Interviewer: The target is a diguanylate cyclase from Desulfovibrio, possibly just one domain of it.

Target sequence: MHEIPSFEPDLGMIERMLQIERYAWLSLTHDMGAVVSIDGRFEDVNTHWEAVTGHDESVLLGSYLVEYMHFDDRERALAELQSLITADVSTTSVIFRFQCNDGEYKRLSWNLMFSPEHECFFSTVKDVSESLMDKAIRYAYKDVLTGLGNRLFLMDTVPVWLDETQQKGKQLAVCFLDLDGFKQVNDTYGHRVGDLLLKKVAEKLVRYVPEECVVRLGGDEFVVVMRDVCSREDVAEALSRLIANINSPVLIEGQDCAVGVSVGVSIFPQDGGTLEELVQVADEAMYDVKRDGKNGFAFNPQTEDEAACGS

Starting minibinder: SMTQRERHELLIKQIIAALIRVAQAEDPGLTDDEKHQIVEDHLHLIGDYLIAKGSPEESARRLWAAR

A model of the two together, with the target as the first chain:
């Protein structure tokens, strides 16, 4: 004879239901999840901890959170946890350095709430370290002085833009810029003033095109890319305003500094099909400006105007 | 297939890993902060060394020597 199960749930079933709720919460986060007791021990962790920190679950469970905190972060982090216990706040967010299994630290952002009923903290934890590799990639594409794109950025980005421009049936201008009188600024006022001037020039250039379209190649040389242009006249109008703005003196540490700028322009696709060809044509046009009086712009004299964009 | 940008990003990672290995071999007592500082001191040169022929290890030794 089969007995009908008792109407009352057994303790094992209740415990399984509670575990399901804890795991459901931990399963919903894409980040690390942890339950930490009021006395600071790891009571539970989800499966993301080993991938981020290298610690096995068995090593973390029962260990004290504070033992993983960088010493200099401990007082601040523990004060935040205390504020949750005293109900000064309902939730808090704290970032501290957490020691991984290899002995290295990662900056982990903890979002926590305290449960008085369970005497524990429920938390989600995110690795907010910019990895050394990701930082290295970001800086490899930037000019250290100005924060603009550098030569590598130009080489890896503009060819993609040429393909996109071709597909749209539009044009792209490569403008090669060289500051007139920059050596004299350095000779008269020193390299620190010259470096500050280069930063001011960079700031002026990004007013006229998106920052990603401005590159410093080194020294006093810049490249400006104008995308999706319809005519040489549009480029010429923009360059006239840009040159006038660069010509305006800037005050740098009590010194009025003014420079001219010589600009050579090449137009894709008329002046070449590759970045290298376009830069060479622009550089030659820029040299002609310097020879012919500086502080101006020139296009490739071999190129005829194309019709304006349109039907 | 990988774009040119993706190839350069992979090479940057390999060069930085190699630079850390070179630094560790030259000074085994380096801390995490010191390793990070060594990488940061060389960030402005990495683009120049991507163009150079050679392995990531050869590029890392050039970066180390340039410090």
């Amino acid at each position: 004879m089969h007995e009908i199960p008792s109407f009352e749930p057994d303790l094992g079933m209740i415990e399984r239901m509670l575990q399901i709720e804890r795991y459901a919460w931990l399963s919903l986060t894409h980040d690390m999840g942890a339950v930490v007791s009021i006395d600071g021990r790891f009571e539970d962790v989800n499966t993301h901890w080993e991938a981020v920190t290298g610690h096995d679950e068995s090593v973390l469970l029962g260990s004290y959170l504070v033992e993983y905190m960088h010493f200099d972060d401990r007082e601040r982090a523990l004060a935040e946890l205390q504020s949750l216990i005293t109900a000064d706040v309902s939730t808090t967010s704290v970032i501290f350095r957490f020691q991984c299994n290899d002995g290295e630290y990662k900056r982990l952002s903890w979002n926590l709430m305290f449960s008085p009923e369970h005497e524990c903290f429920f938390s989600t934890v995110k690795d907010v370290s910019e990895s050394l590799m990701d930082k290295a990639i970001r800086y490899a594409y930037k000019d250290v002085l100005t924060g603009l794109g550098n030569r590598l950025f130009l080489m890896d980005t503009v060819p993609v833009w040429l393909d996109e421009t071709q597909q749209k049936g539009k044009q792209l201008a490569v403008c090669f810029l060289d500051l007139d009188g920059f050596k004299q600024v350095n000779d008269t006022y020193g390299h620190r003033v010259g470096d500050l001037l280069l930063k001011k020039v960079a700031e002026k250039l990004v007013r006229y095109v998106p920052e990603e379209c401005v590159v410093r190649l080194g020294g006093d040389e810049f490249v400006v890319v104008m995308r999706d242009v319809c005519s040489r006249e549009d480029v010429a109008e923009a360059l006239s305003r840009l040159i006038a703005n660069i010509n305006s003196p800037v005050l740098i540490e009590g010194q009025d500094c003014a420079v001219g700028v010589s600009v050579g322009v090449s137009i894709f696709p008329q002046d070449g099909g590759t970045l290298e060809e376009l830069v060479q044509v622009a550089d030659e046009a820029m040299y002609d400006v310097k020879r012919d009086g500086k502080n101006g712009f020139a296009f490739n004299p071999q190129t005829e105007d194309e019709a304006a964009c349109g039907s | 297939s990988m774009t040119q940008r993706e190839r350069h990003e992979l090479l940057i990672k390999q060069i930085i890993a190699a630079l850390i290995r070179v630094a560790q071999a030259e000074d085994p007592g380096l801390t995490d902060d010191e390793k990070h500082q060594i990488v940061e001191d060389h960030l402005h040169l990495i683009g120049d060394y991507l163009i150079a022929k050679g392995s990531p290890e050869e590029s890392a030794r050039r970066l180390w020597a340039a410090r």

Designer: Every structure and outcome here is a computed prediction, not a laboratory measurement.

Interviewer: Suppose the binder gets L30→I/K35→L. What happens to binding?

Designer: Predicted binding increases, making this the best design so far. Loop position 30 has no steady target contact either way. On helix 2, K35 has none either, while L35 grazes the target's L132, and the binder's V39 gains contact with the target's A136. A nonpolar side chain may suit that patch, but this mutant can't separate the two mutations.

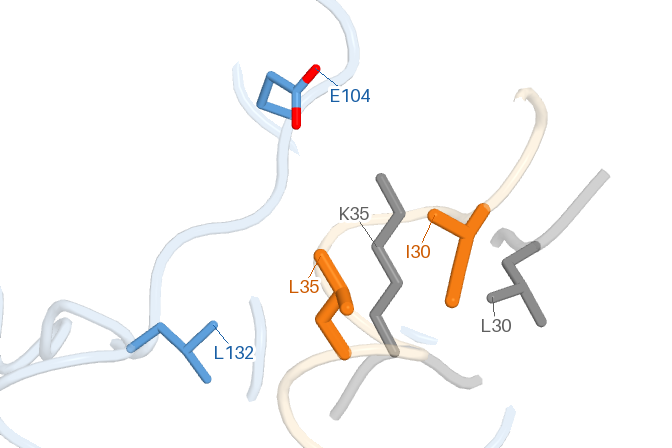
L30→I/K35→L with the target's E104 and L132, showing old side chains in gray, new ones in orange and target residues in blue. Only one of the repeated predictions is pictured each time, with dashes for its possible hydrogen bonds; only those that persist from model to model count as bonds in the text.

Interviewer: Does adding G47→A improve or worsen binding?

Designer: Neither; it looks about neutral in the prediction. G47, on helix 2, only brushes the target's L152, and alanine's methyl group rests against it. That extra contact brings no clear gain, so glycine stays.

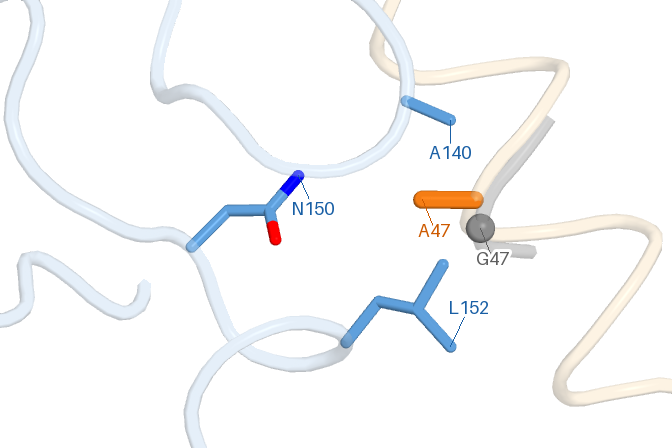
G47→A near the target's A140, N150 and L152.

Interviewer: What's L35→E likely to do?

Designer: Likely diminish binding greatly. The light touch on the target's L132 gives way to a complex that can't be modelled with confidence. A negative charge may be unwelcome beside that hydrophobic residue. L35 stays.

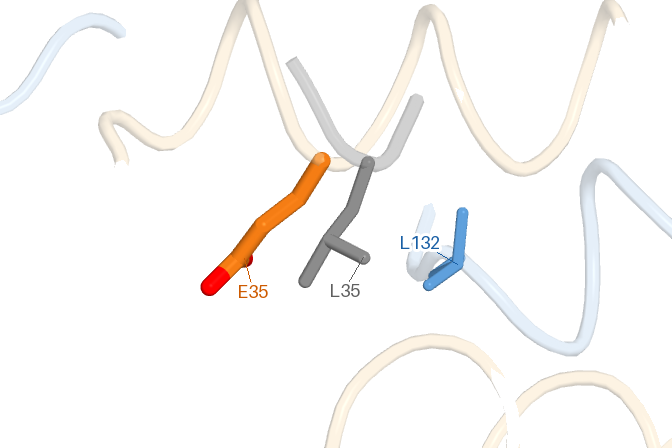
L35→E near the target's L132, overlaid on the earlier pose.

Interviewer: Would an R5→F mutant lose its grip?

Designer: Yes, its predicted grip loosens sharply. R5, on helix 1, lies against the target's Y141 and D156, while the mutant finds no reliable placement. Arginine can lie along an aromatic ring and offer positive charge near an aspartate; phenylalanine lacks that charge.

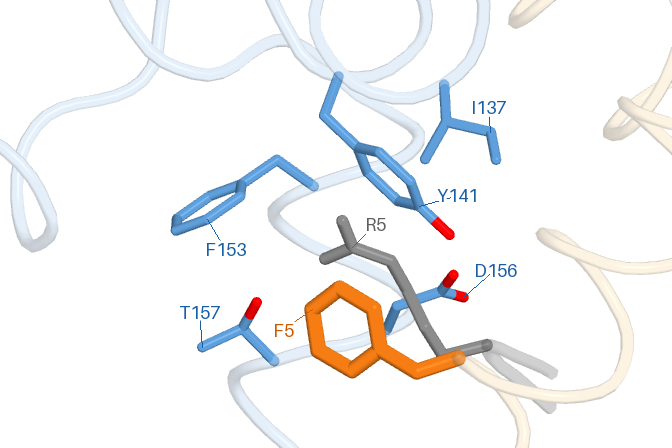
R5→F among the target's I137, Y141, F153, D156 and T157.

Interviewer: And R5→Y: good idea or bad idea?

Designer: Bad idea by the prediction; binding drops steeply, and the pose is again uncertain. Tyrosine's hydroxyl doesn't rescue the ring, which suggests the target's Y141 and D156 prefer something flexible and positive. R5 is kept.

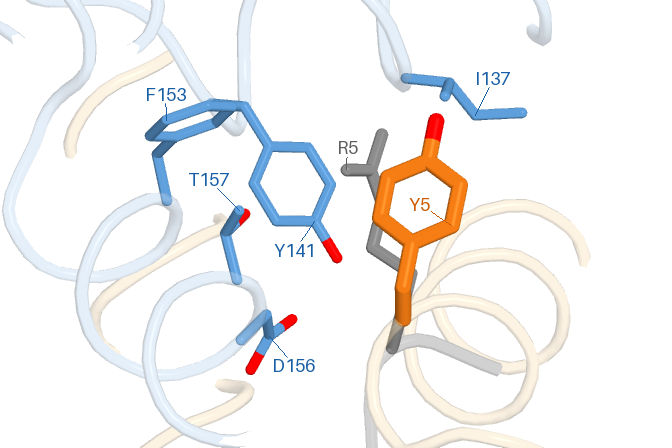
R5→Y among the target's I137, Y141, F153, D156 and T157.

Interviewer: Is E9→R tolerated without loss of affinity?

Designer: No, much of the predicted affinity is lost. E9, on helix 1, leans on the target's I137, and with arginine there is no dependable pose. The longer, positive side chain might crowd or repel the binder's own R5, one turn away.

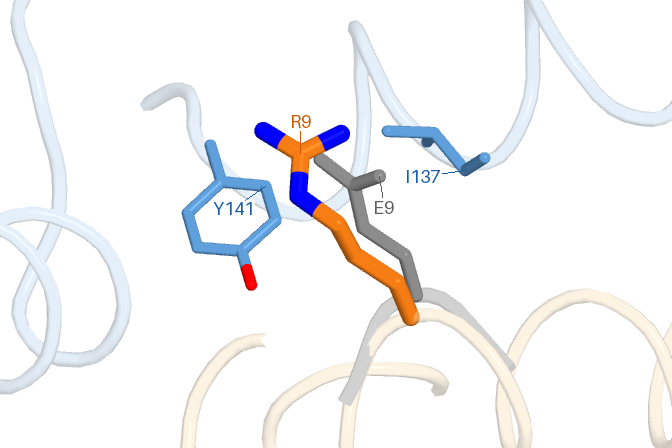
E9→R near the target's I137 and Y141, overlaid on the earlier pose.

Interviewer: What happens with D33→N/L35→Q?

Designer: Predicted binding decreases a great deal. On helix 2, D33 has no lasting target contact and L35 skims the target's L132; the mutant can't be placed confidently. Another polar residue at 35 could be responsible, but so could losing the charge at 33. Neither mutation is kept.

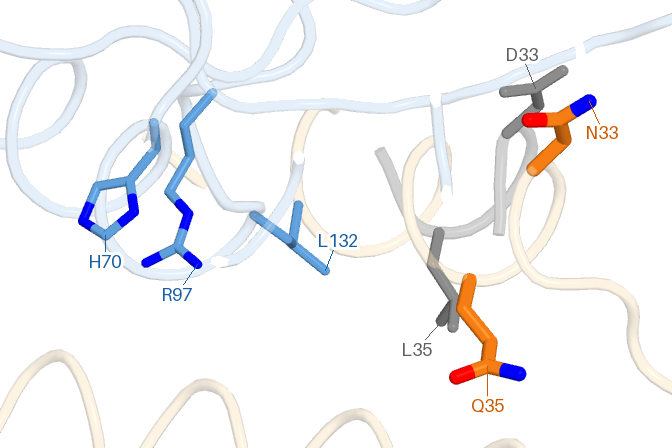
D33→N/L35→Q with the target's H70, R97 and L132.

Interviewer: Does E9→F improve or worsen binding?

Designer: It's predicted to worsen it severely. Phenylalanine keeps glutamate's contact with the target's I137 and reaches the target's Y141 too, but the binder's R5 loses Y141. The ring seems to take over a spot that arginine fills more usefully.

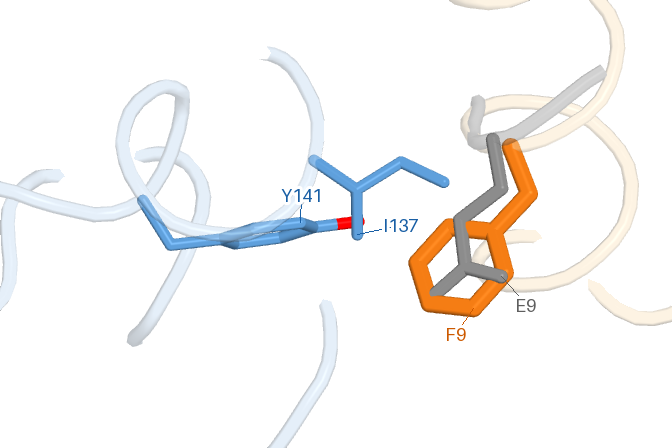
E9→F beside the target's I137 and Y141.

Interviewer: What's E9→Y likely to do?

Designer: Likely weaken binding drastically. In place of glutamate's contact with the target's I137, there's no trustworthy pose. All three replacements are bulkier and remove the negative charge, so size, charge or both could matter. E9 stays.

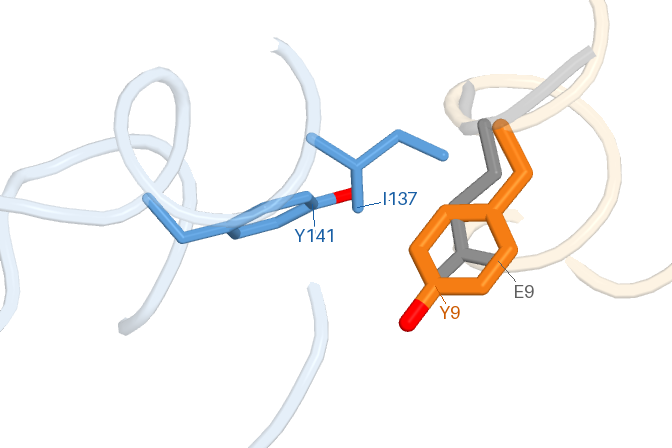
E9→Y near the target's I137 and Y141, overlaid on the earlier pose.

Interviewer: Would G54→I loosen the grip?

Designer: No, the modelled grip tightens, and this becomes the best design so far. Neither residue at this loop position makes steady target contact. Elsewhere, the binder's Q24 meets the target's R76, and the binder's R21 approaches the target's R107, an unfavorable pairing of like charges. These contacts don't clearly explain the gain.

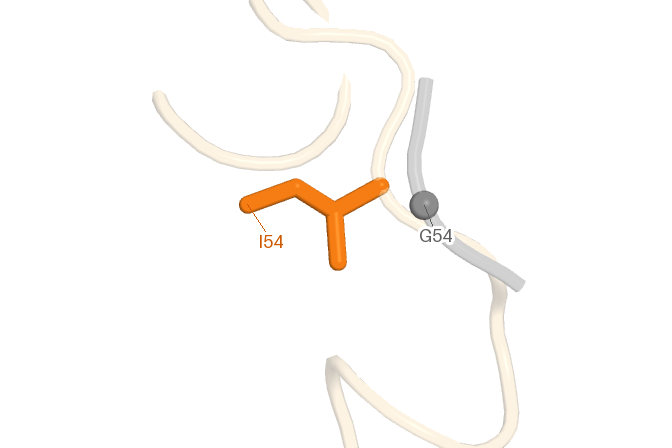
G54→I, with no target residue close enough to draw.

Interviewer: L35→K: good idea or bad?

Designer: Bad idea; predicted binding drops. In the best design so far, L35 sits against the target's I95, whereas lysine holds no steady contact. The pose shifts, and the binder's I20 leaves the target's R107 and L132. The binder's Q4 gains hydrogen bonds to the target's D156 and M155 backbone, its L43 meets the target's K135, and the like-charge pair separates, yet that apparently doesn't compensate. This isolates position 35 and supports keeping it hydrophobic.

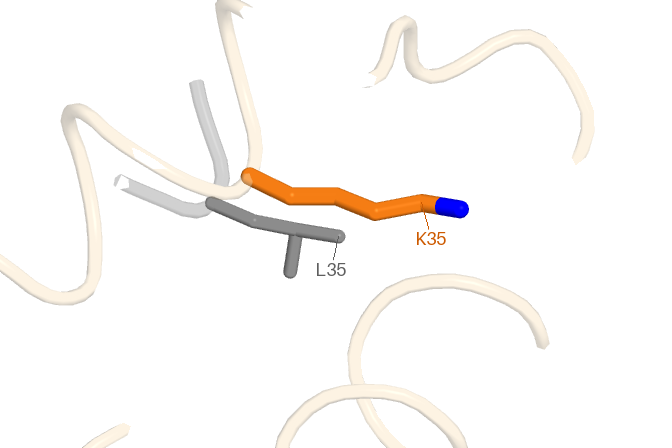
L35→K, with no target residue close enough to draw.

Interviewer: Is I16→L tolerated?

Designer: No, predicted affinity falls. I16, on helix 1, nestles against the target's L132, M133 and A136; leucine misses A136. As the pose shifts, the binder's I51 gains the target's L152, but its K13 loses the target's I137 and its I20 loses the target's R107 and L132. Isoleucine branches closer to the backbone, a shape that seems to fit better, so it stays.

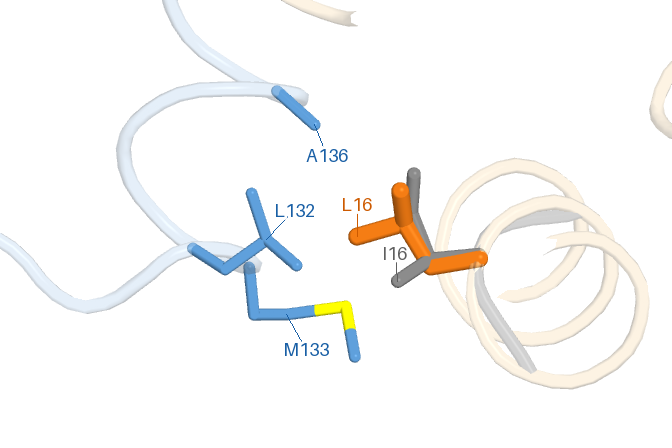
I16→L beside the target's L132, M133 and A136.

Interviewer: What happens to binding with L43→G?

Designer: Predicted binding increases greatly, giving a new best design so far. L43, on helix 2, presses on the target's Y139 and V144, while glycine just brushes the target's Y139 and A140. The binder's V39, H44 and I51 now reach the target's K135, V144 and L152, respectively. The binder's K13 and Q24 lose the target's I137 and R76, and the like-charge pair separates. Glycine usually destabilizes helices, but removing bulk here may let this one settle more snugly.

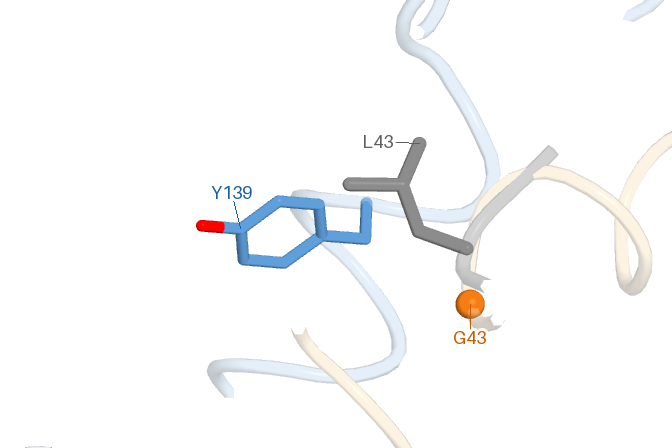
L43→G beside the target's Y139.

Interviewer: Does L50→Y improve or worsen things?

Designer: It worsens predicted binding. Both residues at this helix 2 position contact the target's L152, but with tyrosine the binder's I51 loses it. The larger ring may crowd out its neighbor, so L50 stays.

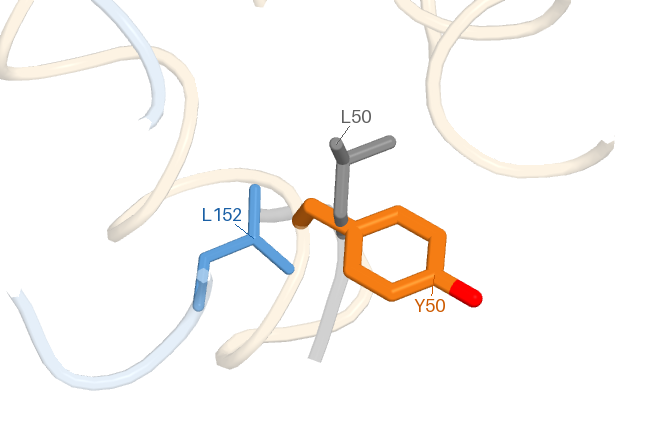
L50→Y beside the target's L152.

Interviewer: Which design comes out best overall?

Designer: The one carrying L30→I/K35→L/L43→G/G54→I. It's predicted to bind far better than the start, with a confidently modelled interface.

Final sequence: SMTQRERHELLIKQIIAALIRVAQAEDPGITDDELHQIVEDHGHLIGDYLIAKISPEESARRLWAAR

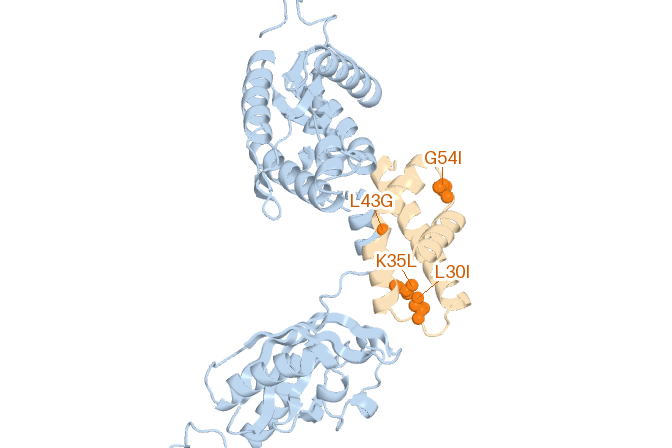
The final complex, with the target pale blue, the binder pale orange and side chains that differ from the start as orange spheres.

Interviewer: So what does this target want from a binder?

Designer: The predictions favor two helices covering a largely hydrophobic, helical surface. From helix 1, I12, I16 and I20 together cover the target's L132, M133, A136, I137 and A140. From helix 2, L35 and V39 meet the target's L132, I46 meets its A140, and L50 and I51 share its L152.

Polar residues complete the interface. The binder's R5 lies against the target's Y141 and D156, and its H8 hydrogen-bonds to that aspartate. The binder's H36 and E40 engage the target's K135 through a hydrogen bond and a salt bridge, though these pairings aren't tested by mutation.

The predictions also favor glutamate at binder position 9, a hydrophobic residue at 35, glycine over leucine at 43 and, for unclear reasons, isoleucine at 54. They argue against aromatic rings at 5 and 9, arginine at 9, charge at 35, leucine at 16 and tyrosine at 50. Above all, they favor side chains that leave their neighbors room to reach the target.